Scientist: An asparagine on a helix of our target, single-stranded DNA-binding protein 2 from Cyanophyceae, meets several backbone groups of an antibody Fv.

The target is: MNYINKVMLVGRCGQEPDLKFFESGAVKASISIAVRPPYRSEQALWFDLVAWGNQAEVIGNYVRKGTQIAITGEFGFDRWADKNSGTMRQKPVITINTIELLGSPRKEESTSTSAPNETQAVANANF

The starting Fv is: VH: EVQLVQSGAEVKKPGSSVKVSCKASGGTFLKYYISWVRQAPGQGLEWMGGIKVLSGTTNYAQKFQGRVTITADESTSTAYMELSSLRSEDTAVYYCARAQRGLIFYLESWGQGTLVTVSS VL: NFMLTQPHSVSESPGKTVTISCTRSSGDIGSDYVYWYQQRPGSAPTTVIYRDTNRPSGVPDRFSGSIDSSSNSASLTISGLKTEDEADYYCQSPGDSLTHMVFGGGTKLTVL

Co-folded model of the target and the binder:
């Protein structure tokens, strides 16, 4: 039985990435992206993204508010108990599998290299 | 509090090499990206290169490519920068600076600097 | 690579406000974060602004950073100047390659 849980999104980051560094050397990055659907051009859909390891480092180093990214990931939920009420709460979160930086960070003398191009191939190549 | 302590001043002849050490105390060395930045007398700051401690991956400014070697020894929490084929123009204070691996452009802590003088 | 151009020197009286500019020669200043460092004579640099506008813990709120897309520049603003602010100030941004860092030429601030 195959587990099928894939999300593919292109959008612009809405805020400065939030990074957490663990004693083990692990890195977690949290960002949100705005995706503008073609039928509602004045209203964006917002998605919360989490990345770990090398992808978290890419996000921390090269992604800022307004950066356009393409991602693949798995849909899930963060769950916790509300501190005040004790009620279980959850938030939809996409865990990034792959990321590519789509914005051009600057003009170059050549088209060969830039900081945003540090990421792997576009996520749809991994399907 | 994390501190970076560098090796002492050195006087070198043209054509030789220098190896500057940068010992990190406190914290988790594996989390760090260590950058090397130099400052010639009366001049500004110039990035030379850096190393991601966990993987040993190095990055060098094109100006120094082929002359600079940056290494890290996790067991001693020490990074090293070696500059070869020294010229008088390499006379400078050499700084190491520490960043988190995911925030490599944020140089949070700096070593005290190491003066390297290149003269005949 | 692009260059970051700063005025060579600025001066201002205690209690006043000074602004130090950092102009990017090519590409959009808004493409990458800008960082600001203070270096007192004989000392190593310290960070006063990271990621355009944020202050590290312990840096007074009279230090502020801003970005101006129309002039393709970043600015460090120091209000309520104190004599202890006399130092060299450097801007820095990610360069064209993966991990390269570009520093501005530095600005000497004199507080008279």
């Amino acid at each position: 039985m195959n587990y099928i849980n894939k999300v593919m999104l292109v959008g612009r980051c809405g805020q400065e990435p939030d990074l957490k560094f663990f004693e083990s050397g692990a890195v977690k990055a949290s960002i949100s992206i705005a995706v503008r659907p073609p039928y509602r051009s004045e209203q964006a859909l917002w998605f919360d993204l989490v990345a770990w390891g090398n992808q978290a480092e890419v996000i921390g180093n090269y992604v800022r508010k307004g950066t356009q990214i393409a991602i693949t990931g798995e849909f899930g939920f963060d769950r916790w108990a509300d501190k005040n009420s004790g009620t279980m709460r959850q938030k939809p979160v996409i865990t990034i599998n792959t990321i590519e930086l789509l914005g051009s960070p600057r003009k170059e003398e050549s088209t060969s290299t830039s900081a945003p191009n540090e990421t792997q191939a576009v996520a749809n190549a991994n399907f | 509090e994390v501190q970076l302590v560098q090796s002492g001043a050195e006087v070198k002849k043209p054509g030789s090499s220098v190896k500057v050490s940068c010992k990190a105390s406190g914290g988790t060395f594996l989390k760090y990206y260590i950058s090397w930045v130099r400052q010639a007398p009366g001049q500004g700051l110039e990035w030379m290169g850096g190393i991601k401690v966990l993987s040993g991956t190095t990055n060098y400014a094109q100006k120094f490519q082929g002359r600079v070697t940056i290494t890290a020894d996790e067991s001693t929490s020490t990074a090293y920068m070696e500059l070869s084929s020294l010229r008088s123009e390499d006379t400078a204070v050499y700084y190491c600076a520490r960043a988190q691996r995911g925030l490599i452009f944020y140089l949070e802590s700096w070593g005290q600097g190491t003066l390297v003088t290149v003269s005949s | 690579n692009f260059m970051l151009t700063q005025p060579h020197s600025v001066s201002e009286s205690p209690g006043k406000t000074v602004t130090i500019s950092c102009t990017r020669s090519s590409g959009d200043i808004g493409s990458d974060y800008v960082y600001w460092y203070q270096q007192r004579p004989g000392s190593a640099p310290t960070t006063v602004i990271y990621r355009d506008t944020n202050r590290p813990s312990g840096v007074p709120d009279r230090f502020s950073g801003s970005i101006d897309s129309s002039s393709n520049s970043a600015s460090l603003t120091i209000s309520g100047l104190k004599t202890e602010d006399e130092a060299d100030y450097y801007c820095q941004s990610p360069g064209d390659s993966l991990t390269h860092m570009v520093f501005g030429g530095g600005t000497k601030l004199t507080v008279l």

What surrounds that asparagine?

Colleague: It is Asn61, in a site that includes hydrophobic Leu19, Phe21 and Tyr62 and charged Glu16, Glu23, Glu57 and Arg64. Numbering is sequential along each chain; binder residues are marked heavy or light, and the rest are the target's. The structures are computer models, and every binding effect is predicted from them rather than measured.

Scientist: Would you expect heavy Lys52Arg, Gly102Phe and Leu103Gly together to loosen the binder's hold?

Colleague: Yes, the predicted hold is far looser, so the start remains the parent sequence. There, heavy Lys52 forms a salt bridge with Glu57, heavy Gly102 and Leu103 hydrogen-bond to Asn61 through their backbones, and that leucine rests against Leu19 and Phe21. This candidate has no reliable pose, and no single mutation can be blamed.

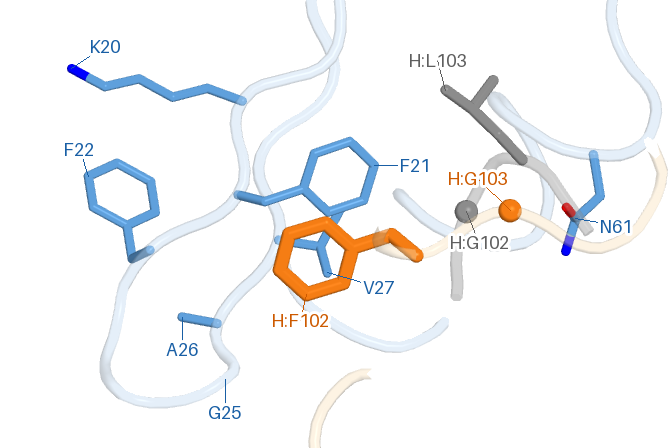
Heavy Gly102Phe and Leu103Gly are overlaid on the parent pose near target Phe21 and Asn61, with old side chains gray, new ones orange and target residues blue. Each close-up shows one of several predicted models, with close polar atoms joined by dashes; the description keeps to bonds found in a majority of the models.

Scientist: Would light Gly30Trp help or hurt the interaction?

Colleague: Neither, really, in the prediction, so it is not kept. The backbone hydrogen bond to Arg64 persists, and tryptophan adds packing against Arg64, Pro105 and Lys107. Light Tyr33 gains a hydrogen bond to Glu16, but light Asp32 and Asn54 lose theirs to Arg64 and Glu16, perhaps cancelling the gains.

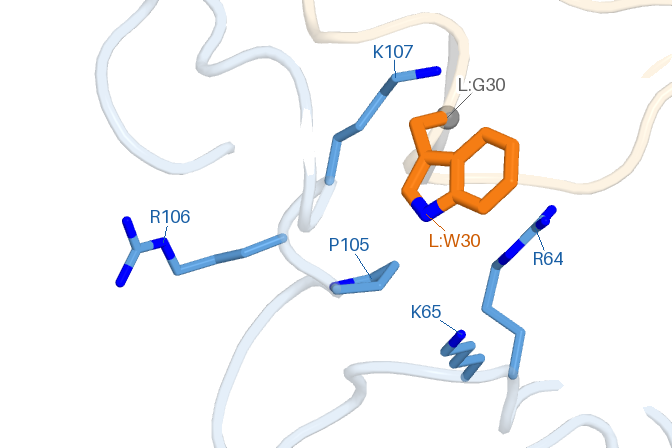
Light Gly30Trp is shown near target Arg64, Pro105 and Lys107.

Scientist: Does light Thr99Asn give the target a stronger partner than the parent sequence?

Colleague: Yes, a far stronger predicted partner, which becomes the parent sequence. Threonine only grazes Tyr62, whereas asparagine hydrogen-bonds to it through its backbone, as light Leu98 loses its own such bond. The binder shifts, bringing light Tyr33 against Glu16 and light Leu98 against Phe127, so the benefit may come from how the loops settle.

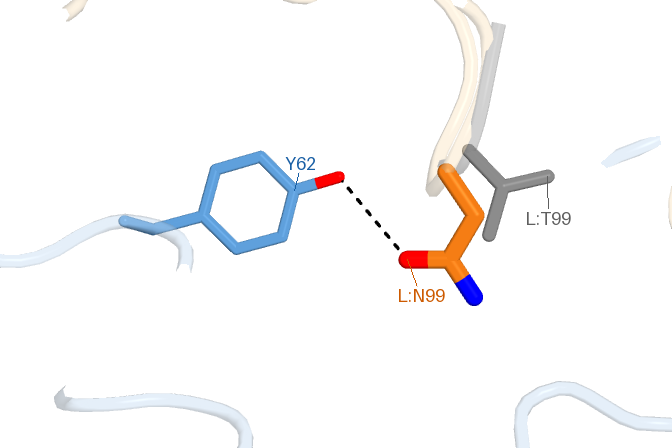
Light Thr99Asn is shown beside target Tyr62.

Scientist: How does light Tyr33Glu alter the way the binder recognises the target?

Colleague: Predicted recognition worsens, so tyrosine stays. It lies against Glu16 and Arg64 and hydrogen-bonds to the Val63 backbone. Glutamate forms a salt bridge with Arg64, but the pose moves, and that arginine loses its bonds to light Gly30, Asp32 and Asp52. The new charge pair apparently costs an existing network.

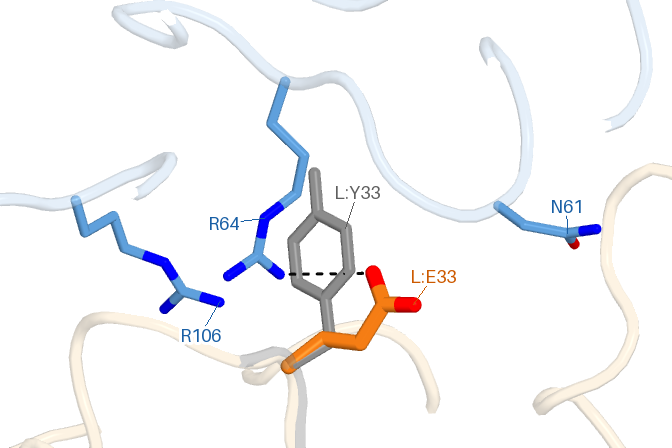
Light Tyr33Glu is shown with target Asn61, Arg64 and Arg106.

Scientist: Would you expect light Asp32Lys, Tyr33Phe and Leu98Pro to loosen the hold?

Colleague: Yes, the modelled hold loosens, and the parent sequence stands. Light 32 trades salt bridges with Arg106 and Lys107 for one with Glu118. Light 33 retains only its Arg64 contact, and light 98 leaves Tyr62 and Glu108, resting on Ala125 and Phe127. With the pose shifting too, these effects cannot be separated.

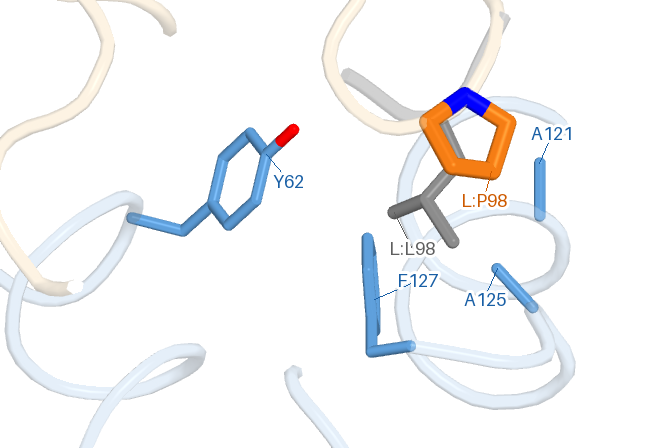
Light Leu98Pro is shown with target Tyr62, Ala125 and Phe127.

Scientist: Would light Tyr33Ile help or hurt?

Colleague: Neither, by the computation, so tyrosine remains. Isoleucine sits against Tyr62 and Arg64 in a shifted pose, where light Arg51 picks up a hydrogen bond to the Val63 backbone and light Leu98 leaves Phe127. Nonpolar packing beside Arg64 seems sufficient without a ring.

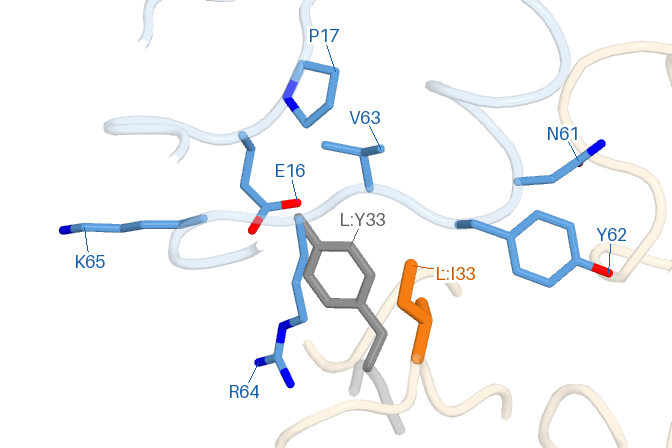
Light Tyr33Ile is shown among target Glu16, Tyr62, Val63 and Arg64.

Scientist: Does light Asn99His make a stronger partner?

Colleague: No, an equivalent one is predicted, and asparagine stays. Histidine preserves the backbone bond to Tyr62 and adds packing and another hydrogen bond there as the pose adjusts. The contacts don't explain why those additions bring no gain.

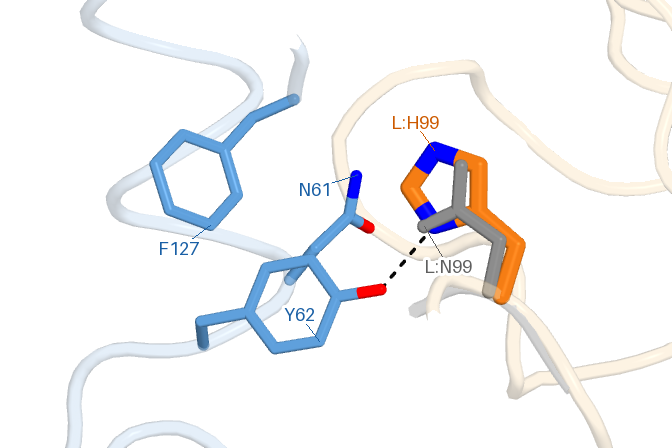
Light Asn99His is shown near target Asn61, Tyr62 and Phe127.

Scientist: How does light Asp32Leu alter recognition?

Colleague: Predicted recognition is essentially unchanged, so we keep aspartate. Leucine gives up the salt bridges to Arg106 and Lys107 while retaining the backbone bond to Arg64. Those bridges probably contribute little, as is common where water competes for charged groups.

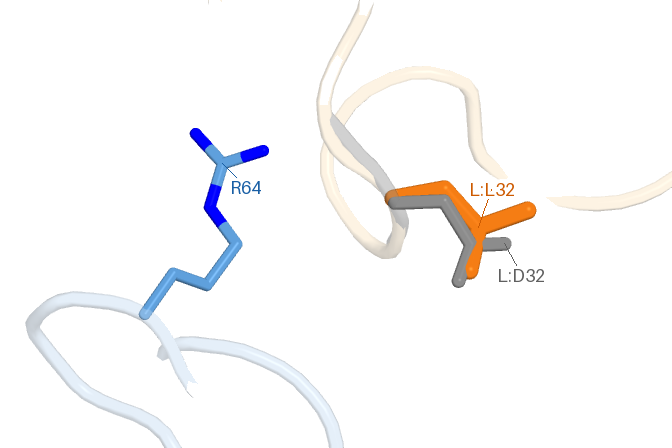
Light Asp32Leu is shown beside target Arg64.

Scientist: Would heavy Arg101Pro loosen the hold?

Colleague: Yes, it is expected to loosen, and the mutation is dropped. Arginine pairs with Glu57 and hydrogen-bonds to the Gly25 backbone, while its own backbone bonds to Asn61. Proline merely brushes Phe21 and Val27. The pose shifts, heavy Gly102 bonds differently to Asn61, and heavy Leu103 loses its bond there. Proline's rigid ring and missing amide hydrogen may distort this backbone network.

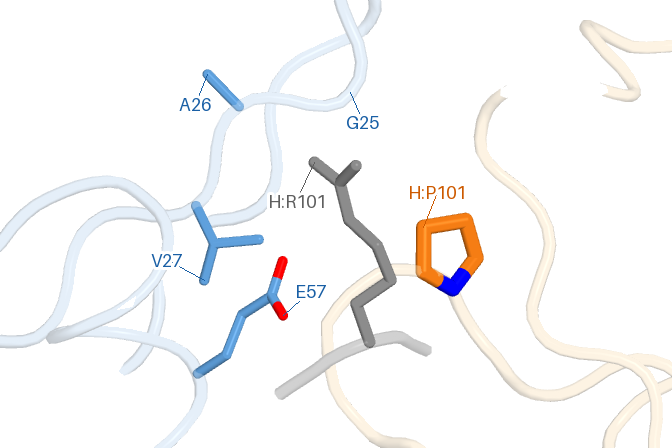
Heavy Arg101Pro is shown with target Gly25, Val27 and Glu57.

Scientist: Would heavy Phe105Thr help or hurt?

Colleague: It hurts predicted binding badly, so phenylalanine stays. Its ring lies against Asn61 and Tyr62, and with threonine no dependable pose emerges. A small polar side chain probably cannot replace that broad contact with the helix.

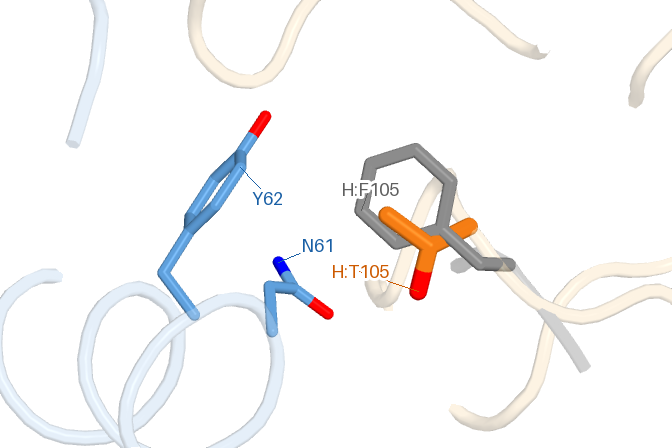
Heavy Phe105Thr is overlaid on the parent pose beside target Asn61 and Tyr62.

Scientist: Does heavy Gln100Leu give the target a stronger partner?

Colleague: Yes, stronger in the prediction, and this candidate becomes the parent sequence. Both side chains contact Phe21, but leucine's hydrocarbon plausibly suits the aromatic ring better than a polar amide does. Heavy Lys31 now also settles against Phe21.

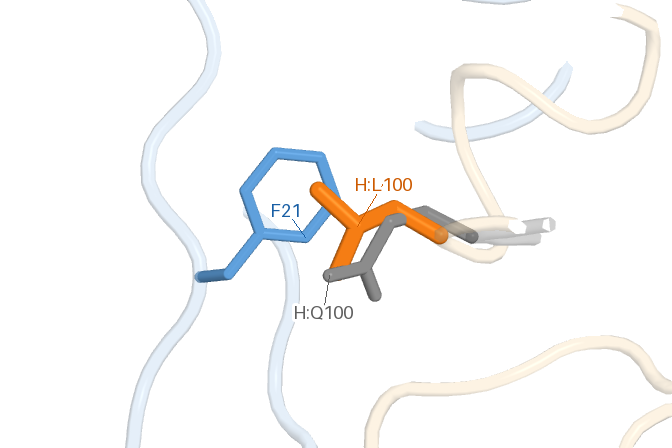
Heavy Gln100Leu is shown beside target Phe21.

Scientist: How does heavy Leu103Tyr alter recognition?

Colleague: Modelled recognition worsens, so leucine remains. Tyrosine keeps the Leu19 contact and the backbone bond to Asn61 but loses Phe21. The binder moves, and heavy Thr28 and Lys31 let go of Glu23. The larger ring may fit poorly enough to displace a neighbouring loop.

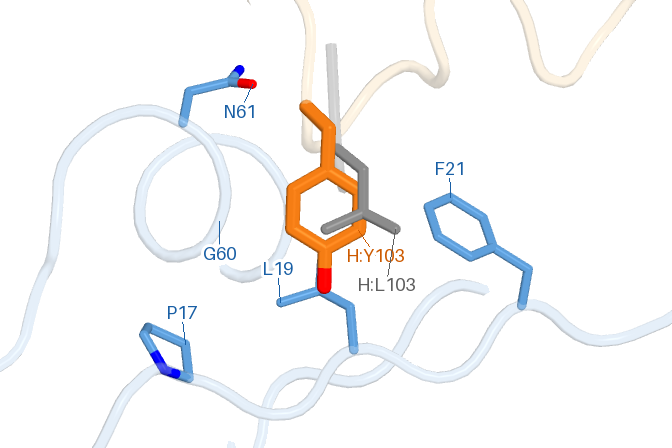
Heavy Leu103Tyr is shown with target Leu19, Phe21 and Asn61.

Scientist: Would you expect heavy Thr28Asn and Gly102Lys, with light Arg51Pro, to loosen the hold?

Colleague: Yes, greatly, according to the prediction, and none is kept. In the parent sequence, heavy Thr28 hydrogen-bonds to Glu23, heavy Gly102 bonds backbone to backbone with Asn61, and light Arg51 only skims Glu16 and Gly60. The candidate cannot be placed with confidence. Crowding where the glycine sits is plausible, but either other mutation could contribute.

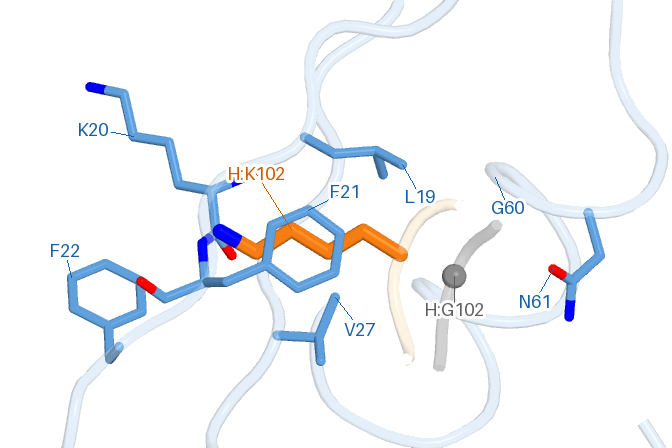
Heavy Gly102Lys is overlaid on the parent pose near target Phe21, Val27 and Asn61.

Scientist: Would heavy Leu100Tyr and Gly102His, with light Asn99Val, help or hurt?

Colleague: They are predicted to hurt severely, so the parent sequence stands. The original residues contact Phe21, Asn61 and Tyr62 respectively; their replacements yield no trustworthy pose. Every candidate replacing heavy Gly102 behaves this way, suggesting that the close backbone approach leaves no room for a large side chain, though none tests that alone.

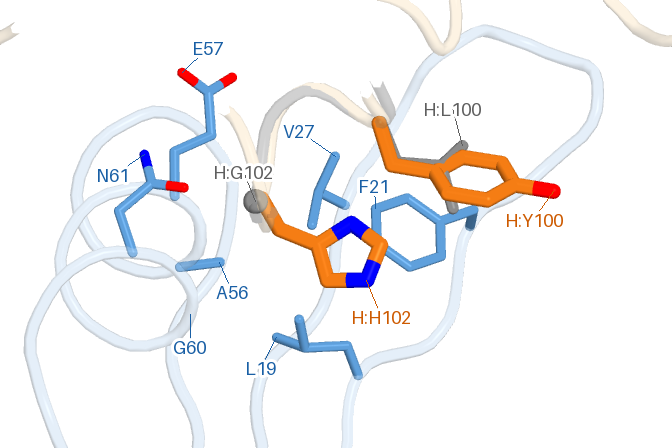
Heavy Gly102His and Leu100Tyr are overlaid on the parent pose near target Phe21, Glu57 and Asn61.

Scientist: Does heavy Arg101Asn, with light Asp32Lys and Ser97Ile, make a stronger partner?

Colleague: Yes, a stronger predicted partner, and all three carry forward. Heavy Asn101 still touches Glu57, without arginine's salt bridge or hydrogen bonds. Light 32 loses its bridge to Lys107 and light 97 its bond to the Glu108 backbone, leaving only glancing contacts with Arg64 and Tyr62 respectively. In the shifted pose, heavy Leu54 meets Gly25 and light Gly95 loses its bond to Lys107. These contacts don't explain the gain, and no one mutation earns the credit.

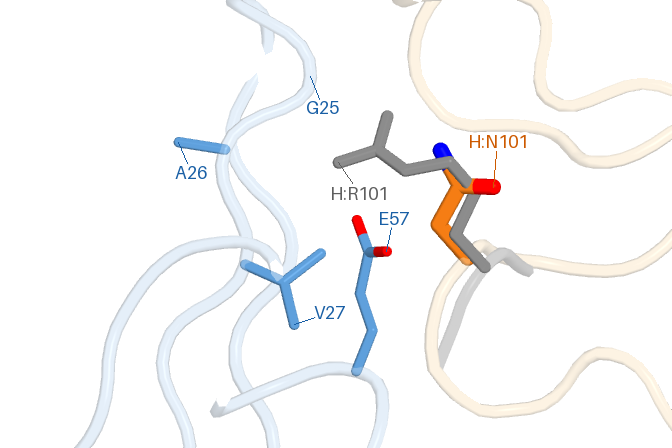
Heavy Arg101Asn is shown with target Gly25, Val27 and Glu57.

Scientist: Which candidate ranks best overall?

Colleague: That one, with a confidently modelled interface and predicted binding far better than the start. It carries heavy Gln100Leu and Arg101Asn, plus light Asp32Lys, Ser97Ile and Thr99Asn.

Its sequence is: VH: EVQLVQSGAEVKKPGSSVKVSCKASGGTFLKYYISWVRQAPGQGLEWMGGIKVLSGTTNYAQKFQGRVTITADESTSTAYMELSSLRSEDTAVYYCARALNGLIFYLESWGQGTLVTVSS VL: NFMLTQPHSVSESPGKTVTISCTRSSGDIGSKYVYWYQQRPGSAPTTVIYRDTNRPSGVPDRFSGSIDSSSNSASLTISGLKTEDEADYYCQSPGDILNHMVFGGGTKLTVL

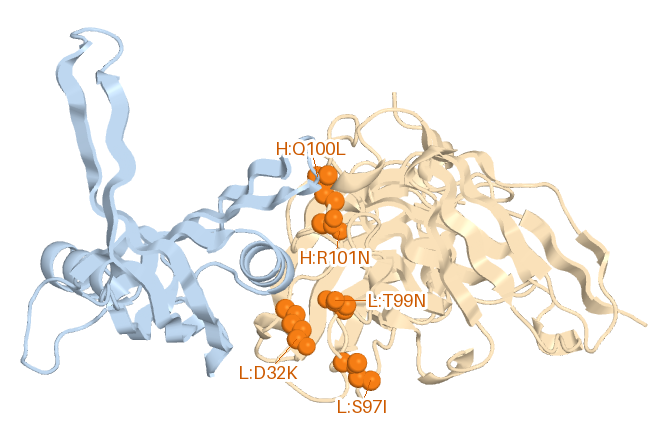
The whole final complex shows the target in pale blue and the binder in pale orange, with side chains differing from the start as orange spheres.

Scientist: So what does this target want from a binder?

Colleague: The predictions favor a heavy-chain loop whose backbone at 102 to 104 hydrogen-bonds to Asn61, with glycine at heavy 102. Around it they favor hydrophobic side chains: leucine at heavy 100 against Phe21, leucine at heavy 103 across Leu19 and Phe21, and phenylalanine at heavy 105 over Asn61 and Tyr62.

Asparagine or histidine suits light 99, whose backbone reaches Tyr62, and tyrosine or isoleucine suits light 33 beside Arg64. Heavy Lys31, heavy Lys52 and light Asp52 supply opposite charges for Glu23, Glu57 and Arg64, though their individual worth is untested. Light 30 and 32 appear tolerant.

The predictions disfavor proline at heavy 101, tyrosine at heavy 103, threonine at heavy 105, glutamate at light 33 and probably any bulk at heavy 102. They favor a close fit around Phe21, Asn61 and Tyr62 over extra contacts at the edges.